# Antibody substitutions at a helix and loop of a VOC domain-containing protein

A proline, set in a loop just beyond a glutamate-bearing helix, marked the site studied on this VOC domain-containing protein. Both chains of the starting antibody Fv touched it.

Target sequence: MKIPVKRLDHVQICIPFGAEDEARAFYTDLLGFMEIEKPDSLKANGGLWYQVGDIELHIGVEDRDGYNSKSHPAFEVENIDEVRRYLEENGVPTKDEKPIPGVKRFSFRDPFHNRIEFLSKS

Starting Fv: VH: QITLKESGPTLVKPTQTLTLTCTVSGFSLTSHPVNWIRQPPGKALEWLGVIFVKGTAFYNAAFMSRLTITKDNSKNQVVLTMNNMDPVDTATYYCARIDYEGGHPKIDYWGQGTLVTVSS VL: DIQMTQSPSSLSASVGDRVTITCKASQDVYQFLAWYQQKPGKAPKLLIYDATNRFTGVPDRFSGSGYGTDFTFTISSLQPEDIATYFCQQGWLFPKTFGQGTKLEIK

In silico complex, binder last:
């Protein structure tokens, strides 16, 4: 059987317990992602939900220390050179990734060390 | 000429709140983030936090429960507030700017620092 | 937090000597490594950023190399005015962290 996937609905990344305000400083205030309300049944779990383009980004909470993983979501963005400069101007270093023909891309880390990739296709 | 200068009390009693002001010149707080960094006597530098260009601050988790960084762009001032001071918080406190010109972000210019002693 | 371990903790060298200081990160920081000079009672001054780039006005005798976890700072020909403590700093992840420093003295 081929699993008949329709689309990606959401992706979750995680932060330490109690770090929601720091996550807002980065994702809402610096990145400008639109925070959305969690369903009432899930509010007690903590964390944050965002609408990012046509998918949701969920910020879960967990007990973690010393996170260092290659796992990451990638977001297609407009004006990628301006976006990259904006992050660097605010003290967020960005890293070149191995080239893919027809794709500009870079990665960075959020304050909790989650890897995020931004890309633009020509 | 780019300068940063820390000002505020040099002696604070335990449990009191420390407030330090960083006054900048030669650049705009609307174009460069500013860090607060401290150095306990004879010890390594400790990064406390940054205030971004947009006015949002981000803190070292070890200090975030008692640390606030704010700024006033029109006065060229960045303000550090640290609650519940303890003798272990005795250090020289620096403000320092982030620049991105010539590549990735770097801490290029530092204030002269101000020594804050916490004792009875 | 990324731990930065410098060595040696102190060293003594003669004018004209080549001086080498190393810095090791507890995890990959790629090129995001800076070196600072701090003279007694003074603030740090940036010398090297992005592991290899000299900051504006820094003399050519100062250089940096490395990538990832292992970094080296070199003074090619030591001068009397180079007496200071030297620090590395990683800029890849929050919180930004610093090495303990290397105190450099002239024989």
């Amino acid at each position: 059987m081929k699993i008949p996937v329709k689309r990606l609905d959401h992706v979750q990344i995680c932060i330490p317990f109690g770090a929601e305000d720091e996550a807002r400083a980065f994702y809402t205030d610096l990145l400008g992602f639109m925070e959305i309300e969690k369903p009432d049944s899930l509010k007690a779990n903590g964390g944050l939900w965002y609408q990012v383009g046509d998918i949701e980004l969920h910020i879960g909470v967990e007990d973690r220390d010393g996170y260092n993983s290659k796992s990451h979501p990638a977001f297609e963005v407009e004006n990628i050179d301006e976006v990259r400069r904006y992050l660097e101007e605010n003290g967020v270093p960005t890293k070149d990734e191995k080239p893919i023909p027809g794709v500009k891309r870079f990665s960075f880390r959020d304050p909790f060390h989650n890897r995020i990739e931004f890309l633009s296709k020509s | 000429q780019i300068t940063l200068k820390e000002s505020g009390p040099t002696l604070v009693k335990p449990t009191q709140t420390l407030t330090l002001t960083c006054t900048v010149s030669g650049f705009s707080l609307t174009s460069h983030p500013v860090n607060w960094i401290r150095q306990p006597p004879g010890k390594a530098l400790e990064w406390l936090g940054v205030i971004f260009v947009k006015g949002t601050a981000f803190y070292n988790a070890a200090f975030m429960s008692r640390l606030t960084i704010t700024k006033d762009n029109s006065k060229n001032q960045v303000v550090l507030t640290m609650n519940n001071m303890d003798p272990v918080d005795t250090a020289t406190y620096y403000c320092a700017r982030i620049d991105y010109e010539g590549g990735h972000p770097k801490i290029d210019y530092w204030g002269q620092g101000t020594l804050v002693t916490v004792s009875s | 937090d990324i731990q930065m371990t410098q060595s040696p903790s102190s060293l003594s060298a003669s004018v004209g000597d080549r001086v080498t200081i190393t810095c090791k990160a507890s995890q990959d920081v790629y090129q995001f490594l800076a070196w600072y000079q701090q003279k007694p009672g003074k603030a740090p001054k940036l010398l090297i950023y992005d592991a290899t780039n000299r900051f504006t006005g820094v003399p050519d005798r100062f250089s940096g190399s490395g990538y990832g976890t292992d970094f080296t700072f070199t003074i090619s020909s030591l001068q009397p005015e180079d007496i200071a403590t030297y620090f590395c700093q990683q800029g890849w992840l929050f919180p930004k962290t610093f090495g303990q420093g290397t105190k450099l003295e002239i024989k």

That proline was P93. Target residues carry no prefix, while H: and L: denote the antibody's heavy and light chains, each numbered sequentially. All structures and binding effects were predicted by a model, and experiments might show otherwise. Each variant was made from, and compared with, the best design so far, called the incumbent.

## 1. H:Y100L

H:Y100, in CDR-H3, lay against the helix residues E88 and E89 and hydrogen-bonded to E89. Leucine here was expected to reduce affinity greatly, so the starting design stayed. The variant could not be placed reliably on the target, perhaps because leucine lacked the reach and polar tip to engage the glutamates.

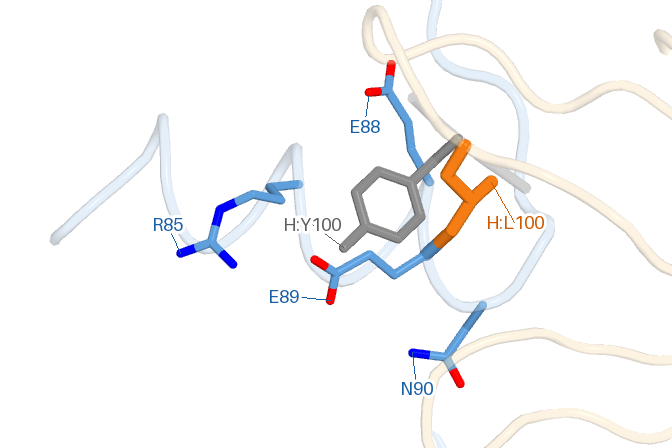
H:Y100L near R85, E88, E89 and N90, with the old side chain gray, the new one orange and target residues blue. Here and below, any dashes link polar atoms that lie close in one sampled model; only those that persist from model to model count as bonds in the text.

## 2. H:P105I

Further along CDR-H3, H:P105 rested on E88, G91 and P93. The isoleucine variant was a better predicted binder and became the incumbent. It kept the same partners, while H:Y100 gained a hydrogen bond to E88 and H:H104 lost its own. The longer nonpolar side chain probably filled the space between helix and loop more fully.

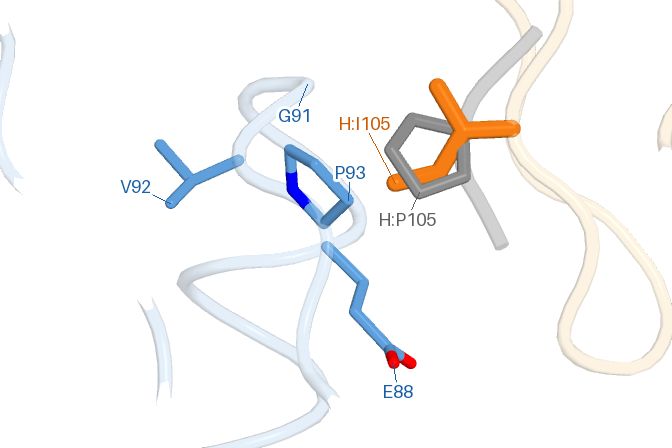
H:P105I beside E88, G91, V92 and P93.

## 3. H:I105E

Glutamate next replaced H:I105, which contacted E88, G91 and P93. The substitution was expected to hurt badly and was dropped. No dependable binding arrangement emerged, plausibly because a carboxylate would be partly buried beside the like-charged E88.

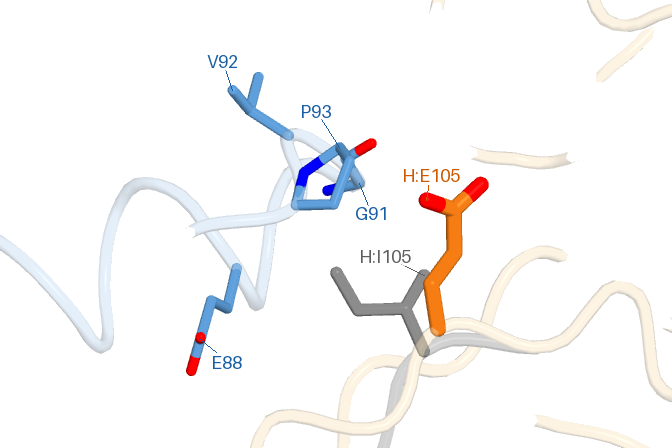
H:I105E laid onto the incumbent's pose, with E88, G91, V92 and P93.

## 4. H:I105H

The same isoleucine, spanning E88, G91 and P93, was changed to histidine. This gave a far poorer predicted binder, and isoleucine stayed. The variant's placement was uncertain, but a rigid, polar ring may have fitted badly where an aliphatic chain had sat.

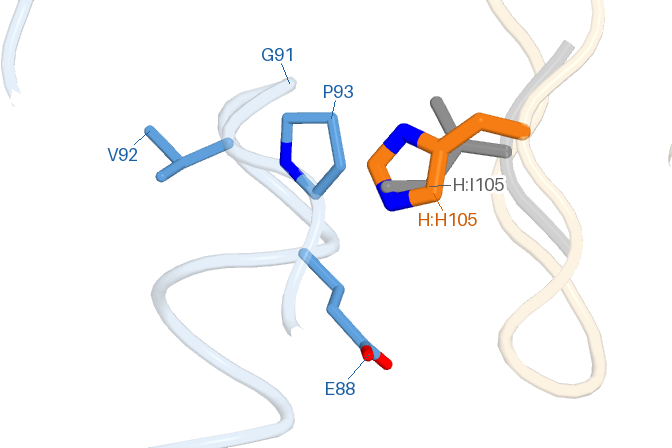
H:I105H with E88, G91, V92 and P93.

## 5. H:F58I

In the incumbent, H:F58 of CDR-H2 touched E22 and P111. Isoleucine was expected to enhance affinity greatly and was carried forward. It retained the contact with P111, and nearby H:T56 gained a hydrogen bond to D29. A smaller side chain may have let the loop settle more favorably, although these modest changes did not fully explain so large an effect.

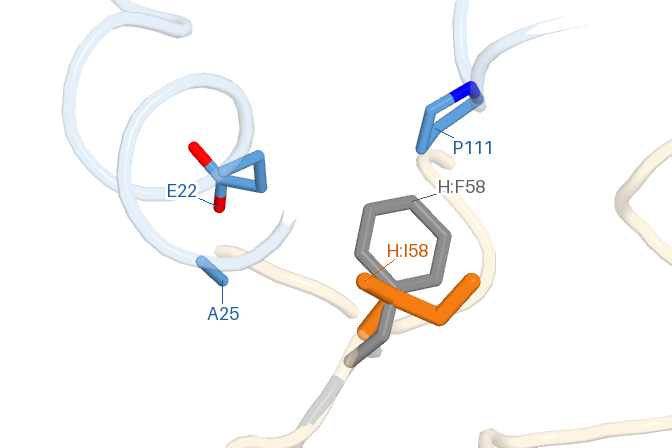
H:F58I near E22, A25 and P111.

## 6. L:W92A

The indole of L:W92, in CDR-L3, extended across P93, T94, K95 and R109. Cutting it back to alanine was expected to reduce affinity severely, and tryptophan was kept. The model found no convincing complex, presumably because a methyl group could not cover this broad surface.

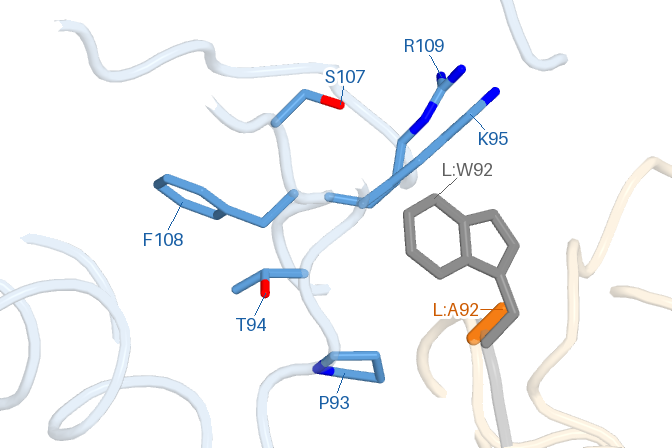
L:W92A facing P93, T94, K95, S107, F108 and R109.

## 7. L:Q27S

L:Q27, in CDR-L1, only grazed N68. With serine, predicted binding was essentially unchanged, and the incumbent stood. Serine made no consistent contact with the target, and H:K54 lost its contact with Y86. The glutamine had probably contributed little from the rim of the site.

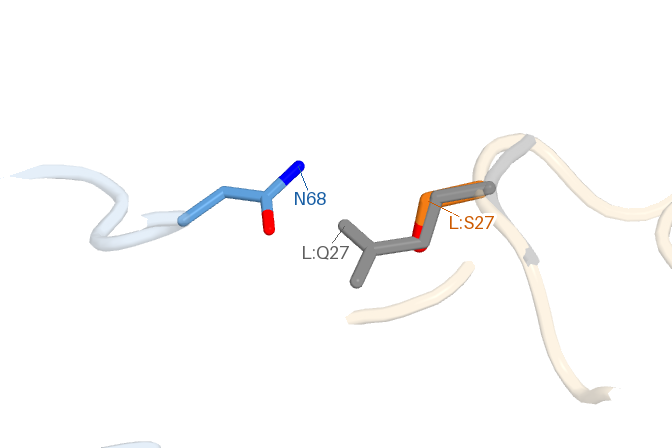
L:Q27S near N68.

## 8. L:G91D

L:G91, in CDR-L3, made marginal contact with the target's P93. The aspartate variant was a much poorer predicted binder and was set aside. Aspartate likewise only brushed P93, while H:Y100 gained a contact with R85, so the contacts did not explain the result. A buried charge or strain in the loop may have been responsible.

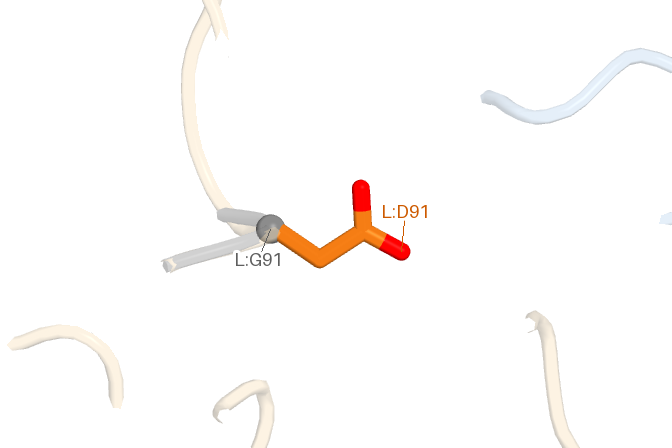
L:G91D, with no target residue close enough to be drawn.

## 9. H:Y100K

Lysine was substituted for H:Y100, which now hydrogen-bonded to E88 and lay against E88 and E89. A large reduction in affinity was expected, so tyrosine remained. Lysine still touched the glutamates but formed no hydrogen bond, and the bond from H:T56 to D29 also disappeared. Complementary charge apparently could not replace a hydroxyl held in position by a ring.

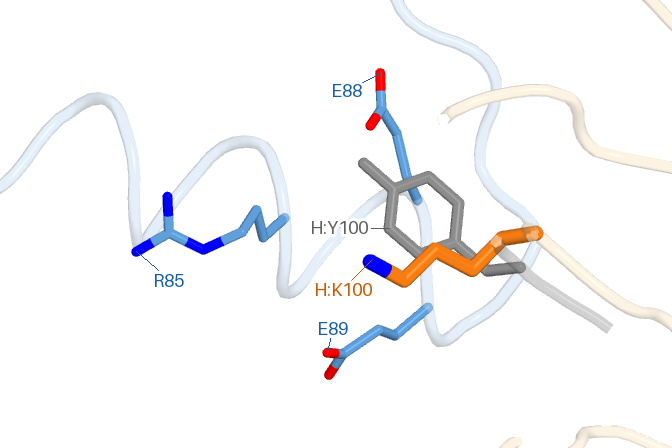
H:Y100K beside R85, E88 and E89.

## 10. L:L93Y

L:L93, in CDR-L3, leaned on R109 and H113. Tyrosine was expected neither to help nor to hurt appreciably, and was not adopted. It kept those partners, while H:M64 gained contact with A19, L:W92 gained contact with F108, and H:T56 lost its hydrogen bond to D29. These shifts may have offset one another, or each may have mattered little.

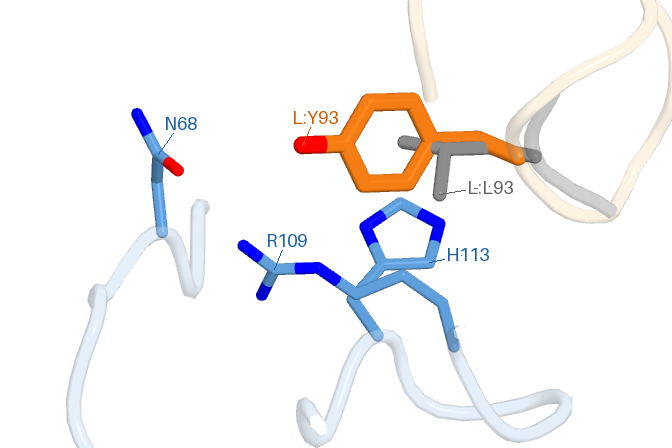
L:L93Y with N68, R109 and H113.

## 11. L:F32W

The ring of L:F32, in CDR-L1, sat against P93. Tryptophan gave a comparable predicted binder, leaving the incumbent in place. The larger ring also met P93 and found no new partner, suggesting that phenylalanine already supplied the useful aromatic surface.

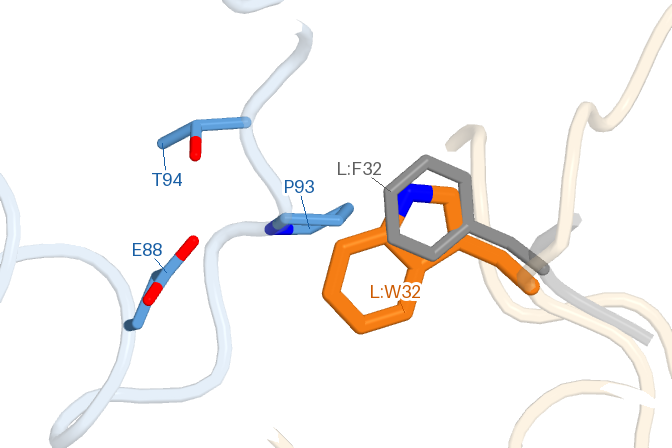
L:F32W near E88, P93 and T94.

## 12. H:Y100F

This substitution removed only the hydroxyl of H:Y100, which bonded to E88 while the side chain rested on E88 and E89. It was expected to hurt greatly and was rejected. Phenylalanine kept E89 but lost E88 altogether, and H:T56 no longer bonded to D29. With the leucine and lysine results, this suggested that the hydroxyl anchored the residue to the helix.

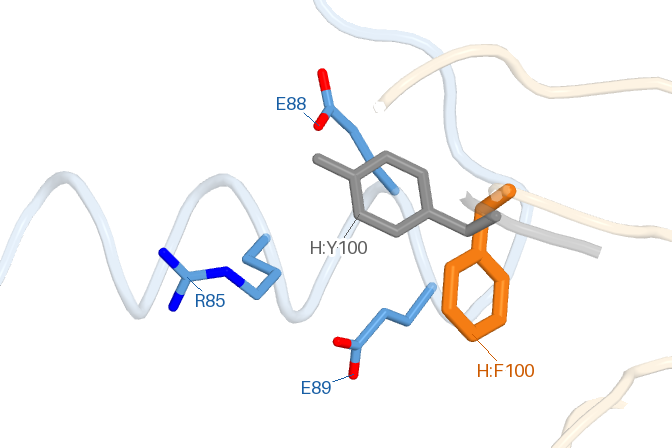
H:Y100F alongside R85, E88 and E89.

## 13. L:W92Q

Glutamine took the place of L:W92 over P93, T94, K95 and R109. The result was a far poorer predicted binder, and tryptophan was retained. As with alanine, no reliable complex was obtained. A flexible polar chain seemingly could not stand in for the wide, flat indole.

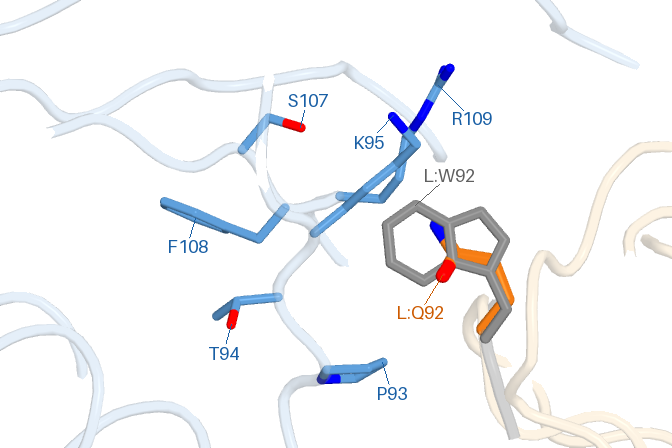
L:W92Q facing P93, T94, K95, S107, F108 and R109.

## 14. H:K54R

H:K54, in CDR-H2, lay along Y86. Arginine was expected to reduce affinity, so lysine stayed. The new residue kept the Y86 contact and added a hydrogen bond to the backbone of D29, which left the loss unexplained by contacts. Accommodating the bulkier guanidinium group may have cost more than the bond returned.

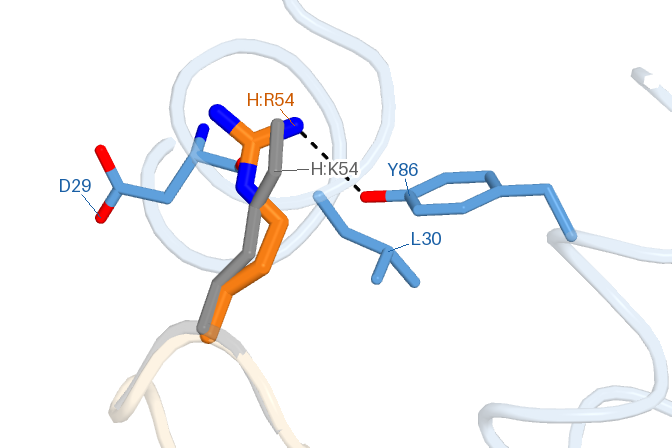
H:K54R near D29, L30 and Y86.

## 15. H:I105V

Valine shortened H:I105, the partner of E88, G91 and P93, by a single carbon. This was expected to reduce affinity sharply, and the incumbent was kept. Valine touched E88 and G91 but no longer P93, and the bond from H:T56 to D29 was lost. The position appeared to need a nonpolar side chain able to meet P93, as both proline and isoleucine had done.

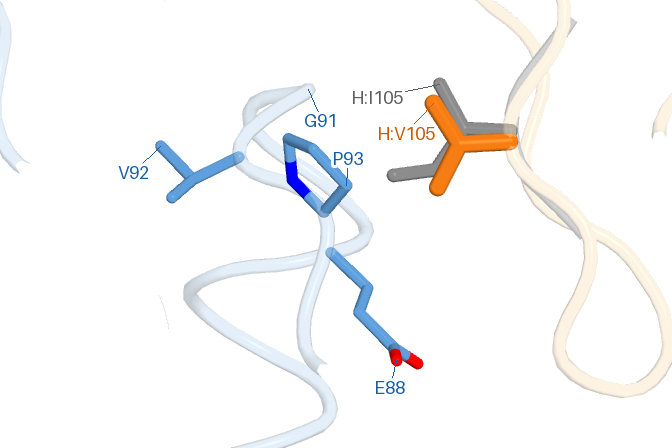
H:I105V beside E88, G91, V92 and P93.

## 16. H:V53L

H:V53, in CDR-H2, engaged N90 through a backbone hydrogen bond. Leucine was expected to help, and this variant became the incumbent. The bond persisted, and the side chain now lay against E89 and N90. Its extra length probably added packing at the end of the helix without disturbing the backbone.

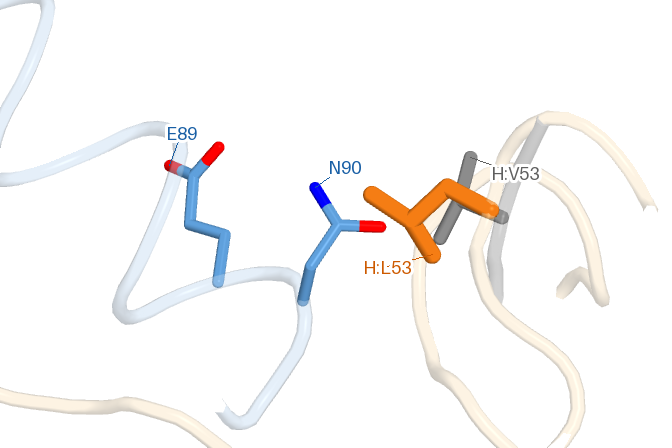
H:V53L with E89 and N90.

## The resulting design and what the predictions favored

The best design overall carried H:V53L/H:F58I/H:P105I, with its light chain unchanged. It was a far better predicted binder than the starting Fv, and its interface was modelled with confidence.

Final Fv: VH: QITLKESGPTLVKPTQTLTLTCTVSGFSLTSHPVNWIRQPPGKALEWLGVIFLKGTAIYNAAFMSRLTITKDNSKNQVVLTMNNMDPVDTATYYCARIDYEGGHIKIDYWGQGTLVTVSS VL: DIQMTQSPSSLSASVGDRVTITCKASQDVYQFLAWYQQKPGKAPKLLIYDATNRFTGVPDRFSGSGYGTDFTFTISSLQPEDIATYFCQQGWLFPKTFGQGTKLEIK

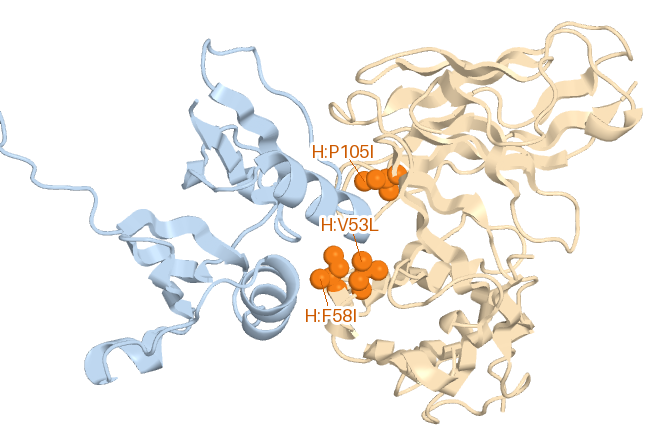
The whole final complex, with the target pale blue, the binder pale orange and the side chains of H:V53L/H:F58I/H:P105I as orange spheres.

Among the positions varied, H:100, H:105 and L:92 appeared to carry the interface, covering the target from E88 through P93 to K95 and R109. The predictions favored tyrosine at H:100, where a ring-mounted hydroxyl could bond to the acidic helix, and disfavored leucine, lysine and even phenylalanine. At H:105 they favored isoleucine, nonpolar and long enough to span E88 to P93, over proline, and strongly disfavored the shorter valine, acidic glutamate and polar histidine. At L:92 they favored the broad face of tryptophan over a small or polar replacement.

In CDR-H2, the predictions favored aliphatic side chains of suitable size: leucine at H:53 against E89 and N90, and isoleucine at H:58 against P111 and, in the final model, E22. Lysine was preferred to arginine at H:54, and glycine was strongly preferred to aspartate at L:91 despite scarcely meeting the target. Serine at L:27, tryptophan at L:32 and tyrosine at L:93 were tolerated without benefit. Overall, the predictions favored preserving the tyrosine and tryptophan anchors and refining the nonpolar fit, rather than relying on added charge or larger rings.